# Tuning a nanobody against thimet oligopeptidase 1

The target is thimet oligopeptidase 1 from Osteoglossocephalai, and the sequence used may cover just one domain. The site is a largely helical surface, with aromatic side chains next to charged ones.

Target sequence: MCALRVVCRTRCRFSRHYLRMTIPRVSVPARASSQAGNPLRWDLSPDDIRTKTGILISRIKKVYDDVGSVNIENVSAENTLKALADAKLDYASSRHILDFPQYVCPNKEVRLASTEADKKLSEFDVDLSMREDMFRRLTVLQTKLEDNLSPEEKRFLDRLVRLGQRKGLHLSKDKQEAPT

Starting nanobody (VHH, 125 residues): EVQLQASGGGFVQPGGSLRLSCAASGYTSSDYPVGWFRQAPGKEREFVSAIMVGFVTPTYYADSVKGRFTISRDNSKNTVYLQMNSLRAEDTATYYCAPLDRERKPFLLEDDDYWGQGTQVTVSS

Here is the predicted structure of the unmutated complex.
Amino acid sequence: MCALRVVCRTRCRFSRHYLRMTIPRVSVPARASSQAGNPLRWDLSPDDIRTKTGILISRIKKVYDDVGSVNIENVSAENTLKALADAKLDYASSRHILDFPQYVCPNKEVRLASTEADKKLSEFDVDLSMREDMFRRLTVLQTKLEDNLSPEEKRFLDRLVRLGQRKGLHLSKDKQEAPT
Amino acid sequence: EVQLQASGGGFVQPGGSLRLSCAASGYTSSDYPVGWFRQAPGKEREFVSAIMVGFVTPTYYADSVKGRFTISRDNSKNTVYLQMNSLRAEDTATYYCAPLDRERKPFLLEDDDYWGQGTQVTVSS
Repeated sequence: MCALRVVCRTRCRFSRHYLRMTIPRVSVPARASSQAGNPLRWDLSPDDIRTKTGILISRIKKVYDDVGSVNIENVSAENTLKALADAKLDYASSRHILDFPQYVCPNKEVRLASTEADKKLSEFDVDLSMREDMFRRLTVLQTKLEDNLSPEEKRFLDRLVRLGQRKGLHLSKDKQEAPT
Repeated sequence: EVQLQASGGGFVQPGGSLRLSCAASGYTSSDYPVGWFRQAPGKEREFVSAIMVGFVTPTYYADSVKGRFTISRDNSKNTVYLQMNSLRAEDTATYYCAPLDRERKPFLLEDDDYWGQGTQVTVSS
């Protein structure tokens, strides 16, 4: 069991390449806080890490499945872009407690479970990035909607589409058009 | 493979300040998370602080150093800094920095050959 306590100080800076529309800027507080709900918990057992990893994957997969099943005619910023952005923020913030202990926990069994979790999460990252159903909805949104997206939202959408194009998802359009 | 070198250690009085540097030799250090660790004589190596990479770049601190130490990165110099303020006798240790590469294995803490020479910090009295 990891007994090390870690206080997370998060400062998210926008760059033109990594703008996430829902990531707040977090100022580093000058004072330490004993506030209930300290954002990082380091007392997870190896089994806790394994269980929470599965729960996180299932939760994020469900959001992607929901977005990926939106009827093309009904694609909107709310049911596609905002839903995806919220899921990516949840995923990024929730995985820290699972994949960080591998570097810092004195307990070897916790480190090994955390490394296993990181591997599963990295494999899941690839699965998410290769979803043609998601890419199709993002490209429809991009061509259909410029109306009320903030500059940050537009950059986020454009980035996601470019990443999918680099993976060749635009070349799969014949497969996406097949009645399947 | 990224190689990191810690420097900037020295002697300081209690309550004093010191700034450690962790510099990459070669390219691409800005794409790796970096961790600071320390080892006092007769003790196991312990985590001090980390700075991550990616679209979310959080920093982490061990409870023993929170509020006193600040980790930062200067991408123009490929260097990570550890600013240490309000130093105490128990901060005396050899300080090491290392990449926290996801392709590295969970035995980083156990691999003595991995850590290199480190830089000595001595807080007198």

All structures and binding effects here come from computation rather than measurement. Numbering runs sequentially along each chain, not by an antibody scheme.

At the start, binder Phe47, Ala50, Met52 and Tyr60 gather around target Phe100, while CDR3 reaches target Tyr103, Arg111 and Asp118. Each variant is built on the best design so far and compared with it.

## 1. Pro106 to Gly

Swapping Pro106 to Gly in CDR3 leaves predicted binding about the same. The proline rests against target Leu112 and Thr115, and its backbone hydrogen-bonds to target Arg111. In a shifted pose, glycine keeps that bond, loses the packing and adds a backbone bond to target Gln102. Gain and loss may cancel, and Pro106 stays.

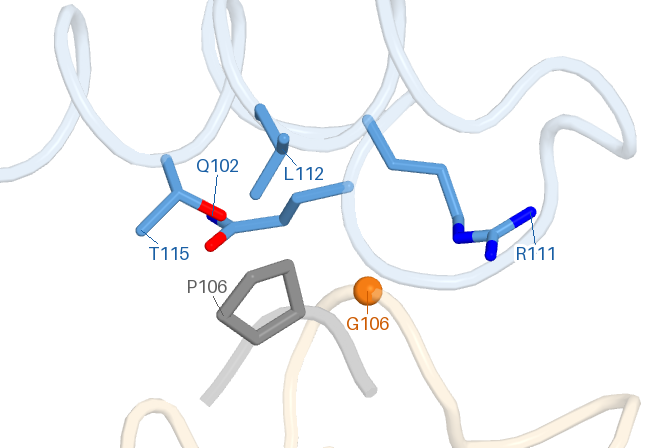
Pro106 to Gly, with the old side chain gray, the new residue orange, and target Gln102, Arg111, Leu112 and Thr115 blue. Dashes in these pictures mark polar contacts in a single prediction; the discussion ignores those that don't recur across predictions.

## 2. Leu100 to Pro

With Leu100 to Pro in CDR3, predicted binding is weaker. The leucine lies against the ring of target Tyr103, a natural hydrophobic pairing. The variant cannot be placed reliably, so it is only an inference that proline spoils this fit.

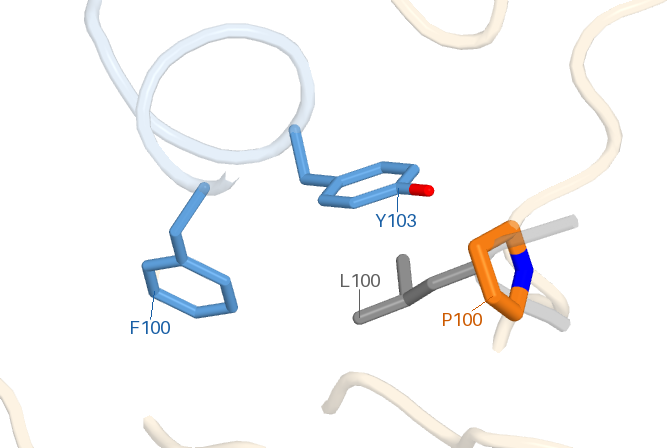
Leu100 to Pro, overlaid on the earlier pose beside target Phe100 and Tyr103.

## 3. Phe55 to Met, Arg102 to Tyr, Pro106 to Thr

These three swaps come out behind in the prediction. Beforehand, binder Phe55 only grazes the target, Arg102 forms a salt bridge with target Asp118, and Pro106 meets target Leu112 and Thr115. Neutral tyrosine cannot replace the salt bridge, but without a dependable pose no one swap can be blamed.

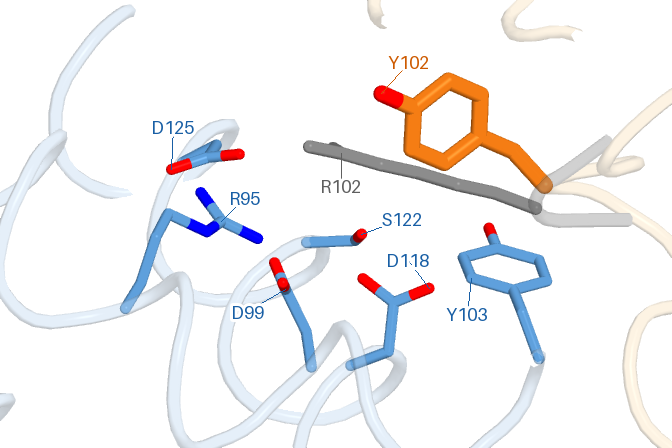
Arg102 to Tyr, overlaid on the earlier pose near target Arg95, Asp118 and Ser122.

## 4. Ala50 to Leu, Pro58 to Ser, Arg102 to Met

This combination is a poorer predicted binder. In CDR2, Ala50 sits against target Phe100 and Pro58 against target His96. Leucine may crowd the first spot, serine offers less nonpolar surface at the second, and methionine lacks the charge for target Asp118. The variant's placement is too uncertain to tell which matters.

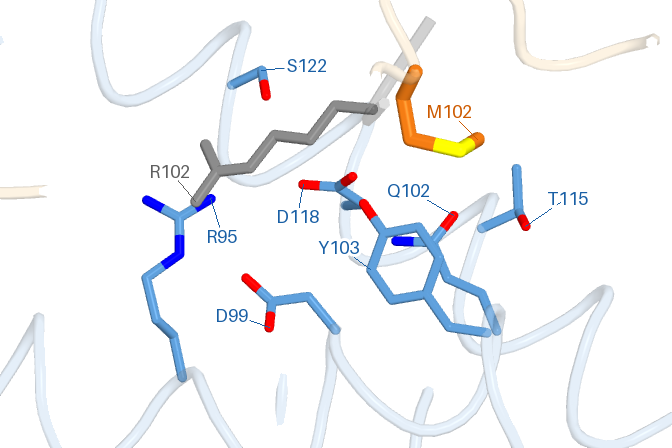
Arg102 to Met, overlaid on the earlier pose near target Thr115, Asp118 and Ser122.

## 5. Gly54 to Ser, Pro58 to Ile, Thr59 to Asp

Predicted binding is stronger with these CDR2 swaps, and all three carry forward. Binder Gly54 and Thr59 have no lasting contacts beforehand. As the pose shifts, Ser54 makes a backbone hydrogen bond to target Arg13, and Asp59 engages target Arg9 through both backbone pairing and a salt bridge. Ile58 keeps proline's contact with target His96 and adds target Cys8 and Thr10.

CDR2 now runs along an arginine-rich target strand, where an acid and a strand-friendly, beta-branched residue plausibly fit well. Binder Phe107 also gains contact with target Lys108. The credit belongs to the set.

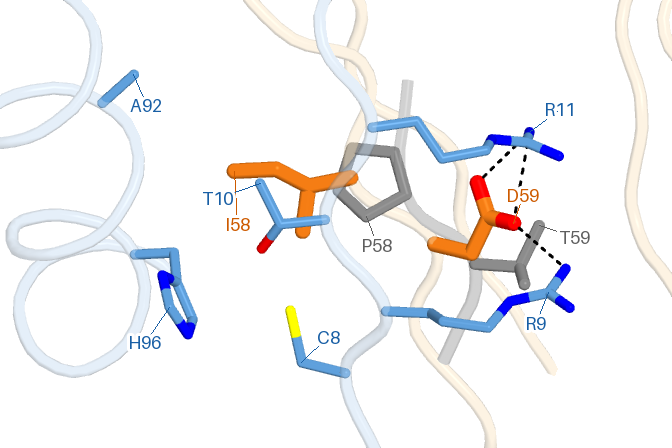
Pro58 to Ile and Thr59 to Asp, with target Cys8, Arg9, Thr10 and His96.

## 6. Val56 to Tyr, Thr57 to Gln, Pro106 to Val

Predicted affinity is lower for this trio. Binder Val56 nestles among target Thr10, Arg11, Cys12 and Ala92, while Thr57 pairs backbones with target Arg11. In the shifted pose, Tyr56 meets only target Leu89 and Ala92, and Gln57 just brushes target Arg9. Val106 lacks the bond to target Arg111, and binder Lys105 loses its salt bridge to target Asp118. The larger CDR2 side chains may pry the loop off the strand.

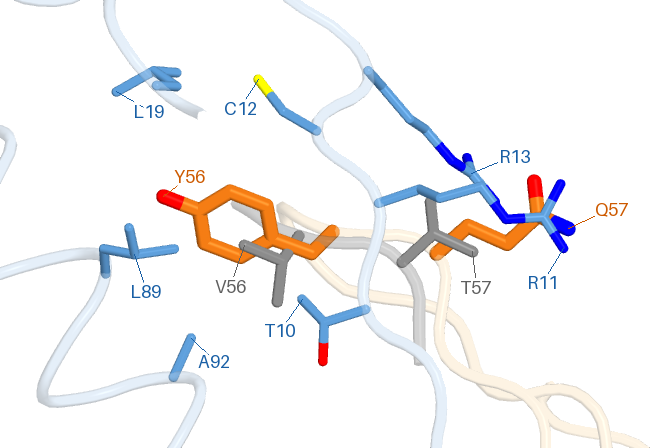
Val56 to Tyr and Thr57 to Gln, with target Thr10, Arg11, Cys12, Leu89 and Ala92.

## 7. Asp59 to Thr, Leu100 to Pro, Arg102 to Lys

Together these swaps weaken predicted binding, and no trustworthy pose emerges. Threonine removes the charge that pairs with target Arg9, and proline, opposite target Tyr103, is already unfavorable alone. Lysine stays positive but may not match arginine's reach to both target Asp118 and Ser122.

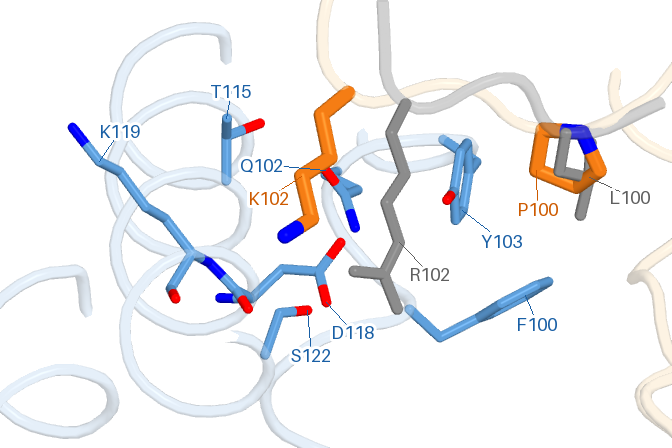
Arg102 to Lys and Leu100 to Pro, overlaid on the earlier pose near target Tyr103, Asp118 and Ser122.

## 8. Asp59 to Tyr, Leu100 to Met, Pro106 to Ile

This variant falls behind in the prediction. It docks differently, with Tyr59 keeping neither of aspartate's links to target Arg9. Met100 contacts target Phe100 as well as Tyr103, but Ile106 gives up proline's contacts and only skims target Tyr103. Losing the hold on the strand is a plausible cost.

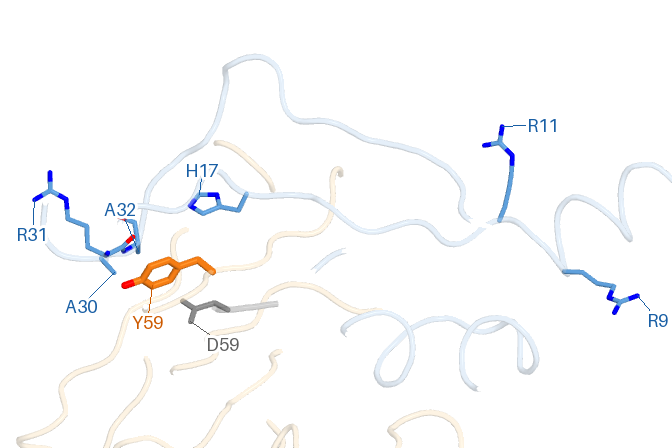
Asp59 to Tyr, with target Arg9, Arg11, His17 and Arg31.

## 9. Pro33 to Asn, Thr57 to Val, Asp101 to Phe

Predicted affinity is higher with these swaps, making this the best design so far. The contacts explain little. Position 33 in CDR1 has no steady partner either way, Val57 keeps the backbone bond to target Arg11, and Phe101, like aspartate, hardly reaches target Tyr103.

Elsewhere, binder Arg102 is no longer close to target Arg95, which may ease repulsion. However, binder Lys105 loses its salt bridge to target Asp118, and binder Phe107 leaves target Lys108.

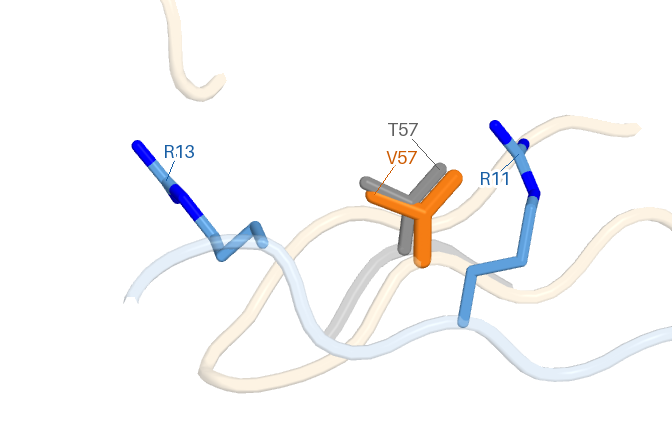
Thr57 to Val, with target Arg11 and Arg13.

## 10. Ser30 to Arg, Ala50 to Arg, Val56 to Asp

These swaps give a far poorer predicted binder. Its pose is unresolved, so the old contacts are the only guide. Binder Ser30 lies near target Arg13, which could repel another arginine. Arg50 would put bulk and charge against target Phe100, and Asp56 would put charge where valine packs between the target's strand and its Ala92.

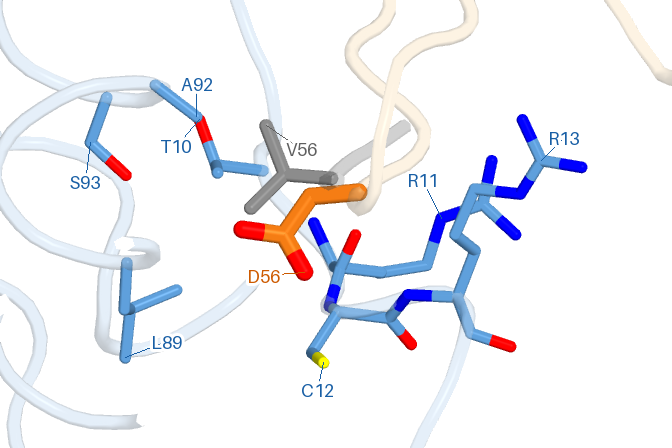
Val56 to Asp, overlaid on the earlier pose among target Thr10, Arg11, Cys12 and Ala92.

## 11. Ala50 to Glu, Leu100 to Tyr, Pro106 to Arg

Predicted binding is much weaker for this set, again with no reliable placement. Binder Pro106 has no steady contact by now, whereas Ala50 and Leu100 face target Phe100 and Tyr103 respectively. Larger, more polar side chains may suit that aromatic patch poorly.

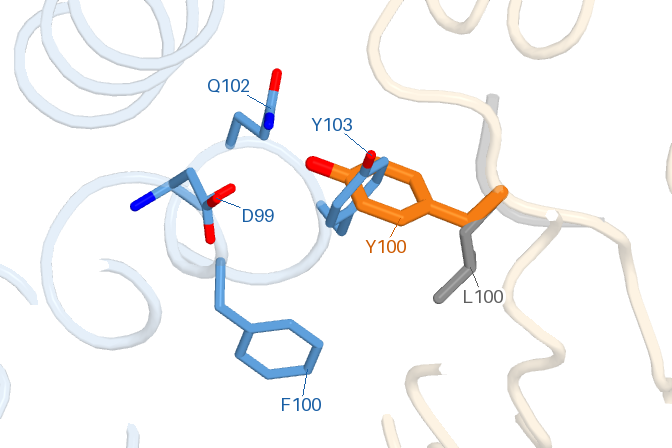
Leu100 to Tyr, overlaid on the earlier pose near target Phe100 and Tyr103.

## 12. Asp31 to Tyr, Val57 to Leu, Leu100 to Phe

The prediction puts this variant far behind. Tyr31 loses the salt bridge that binder Asp31 makes with target Arg13. With the pose shifted, Leu57 lacks the backbone bond to target Arg11, and binder Phe55 leaves target Cys12. The new phenylalanine touches both target Phe100 and Tyr103, which apparently cannot offset the losses along the strand.

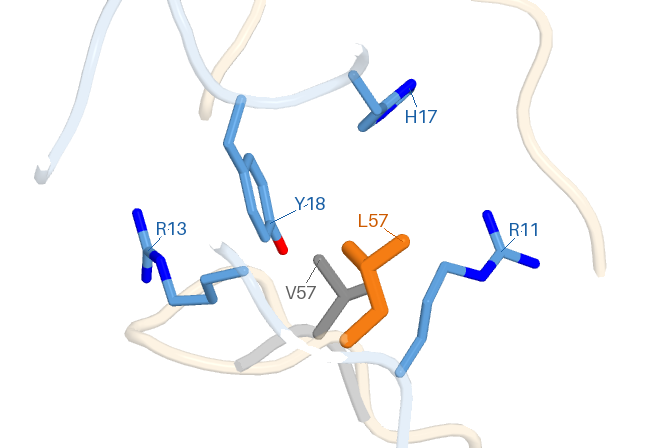
Val57 to Leu, with target Arg11, Arg13, His17 and Tyr18.

## 13. Phe55 to Asn, Val57 to Asn, Phe101 to Trp

Predicted affinity is far lower after these swaps. In the best design so far, binder Phe55 sits among target Cys12, Phe14, Lys88, Leu89 and Phe156, and pairs backbones with target Arg13. Small, polar asparagine probably cannot fill that mostly hydrophobic pocket. The pose shifts, both asparagines make only glancing contacts, and the backbone bonds to target Arg11 and Arg13 disappear. Trp101 remains at the fringe of target Tyr103.

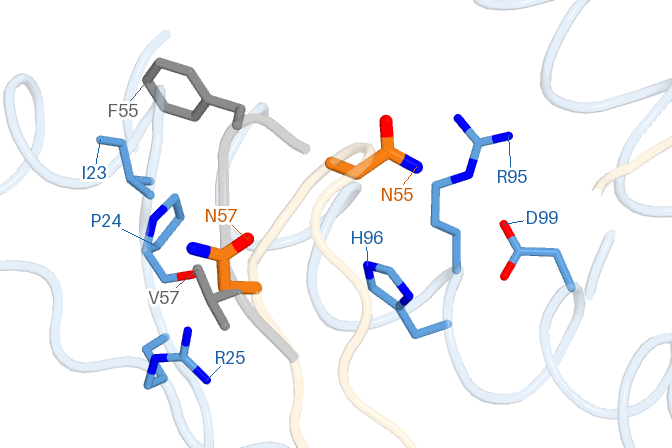
Phe55 to Asn and Val57 to Asn, with the old binder overlaid on the new pose near target Ile23, Pro24 and Arg95.

## 14. Ala50 to Asp, Asp59 to Asn, Phe101 to Leu

This combination is a much poorer predicted binder. In a different pose, Asp50 hydrogen-bonds to target His96 in place of alanine's contact with target Phe100. Asn59 loses the backbone bond to target Arg9 and the salt bridge, by now with target Arg11. Leu101 stays marginal. The acid seems better placed beside arginines than beside a ring, though neither swap is isolated.

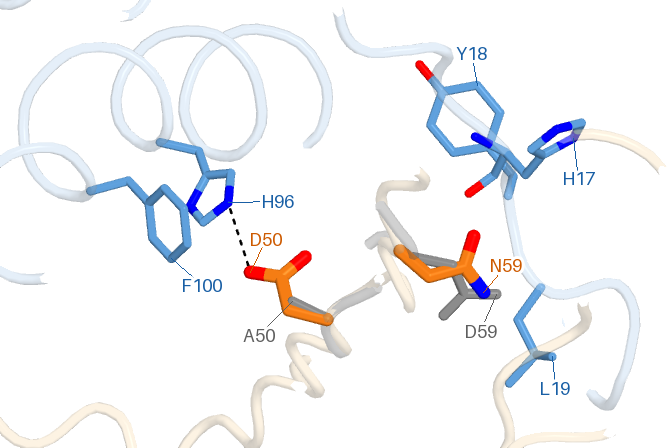
Asp59 to Asn and Ala50 to Asp, with the old binder overlaid on the new pose near target Leu19, His96 and Phe100.

## 15. Leu109 to Ser

Leu109 to Ser in CDR3 comes out ahead in the prediction and is kept. Although the leucine contacts the target in the starting design, neither residue does so steadily here, so the effect is presumably indirect. Binder Val57 gains contact with target Arg13 and binder Arg102 with target Lys119, while binder Phe55 loses target Cys12.

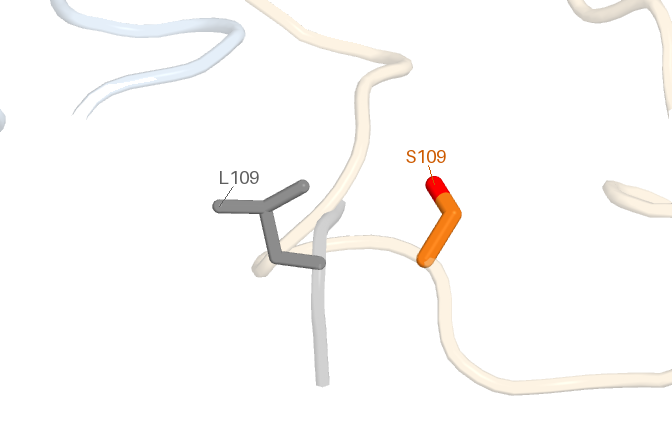
Leu109 to Ser, with the old binder overlaid on the new pose and no target residue close enough to draw.

## The resulting design

Variant 15 is the best overall, a far better predicted binder than the start, with a confidently modelled interface. It carries Pro33 to Asn, Gly54 to Ser, Thr57 to Val, Pro58 to Ile, Thr59 to Asp, Asp101 to Phe and Leu109 to Ser.

Final sequence: EVQLQASGGGFVQPGGSLRLSCAASGYTSSDYNVGWFRQAPGKEREFVSAIMVSFVVIDYYADSVKGRFTISRDNSKNTVYLQMNSLRAEDTATYYCAPLFRERKPFLSEDDDYWGQGTQVTVSS

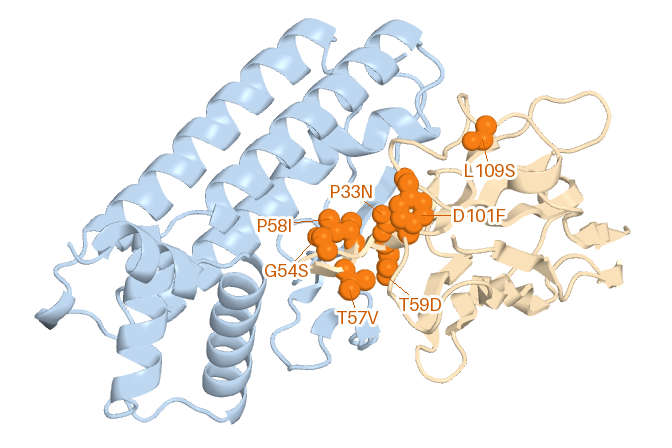
The final complex, with the target pale blue, the binder pale orange and side chains that differ from the start as orange spheres.

## What this target wants

The predictions favor a binder that pairs with the target's N-terminal strand. Binder Val57, Asp59, Tyr61 and Asp63 make backbone bonds to target Arg11, Arg9, Val7 and Arg5 respectively. Beta-branched side chains at binder positions 56 to 58 suit this arrangement, acids at 31, 59 and 63 meet the arginines, and phenylalanine at 55 fills the neighboring pocket.

On the helical face, they favor small Ala50 with hydrophobic Phe47, Met52 and Tyr60 around target Phe100. Binder Leu100 and Phe107 cover target Tyr103, and binder Arg102 supplies the positive charge for target Asp118.

They disfavor proline at binder position 100, along with variants that put bulk or charge at 50 or 56, remove the acids at 31 or 59, or replace Phe55 or Arg102. Of these warnings, only the proline rests on a single swap, so the others are less certain position by position.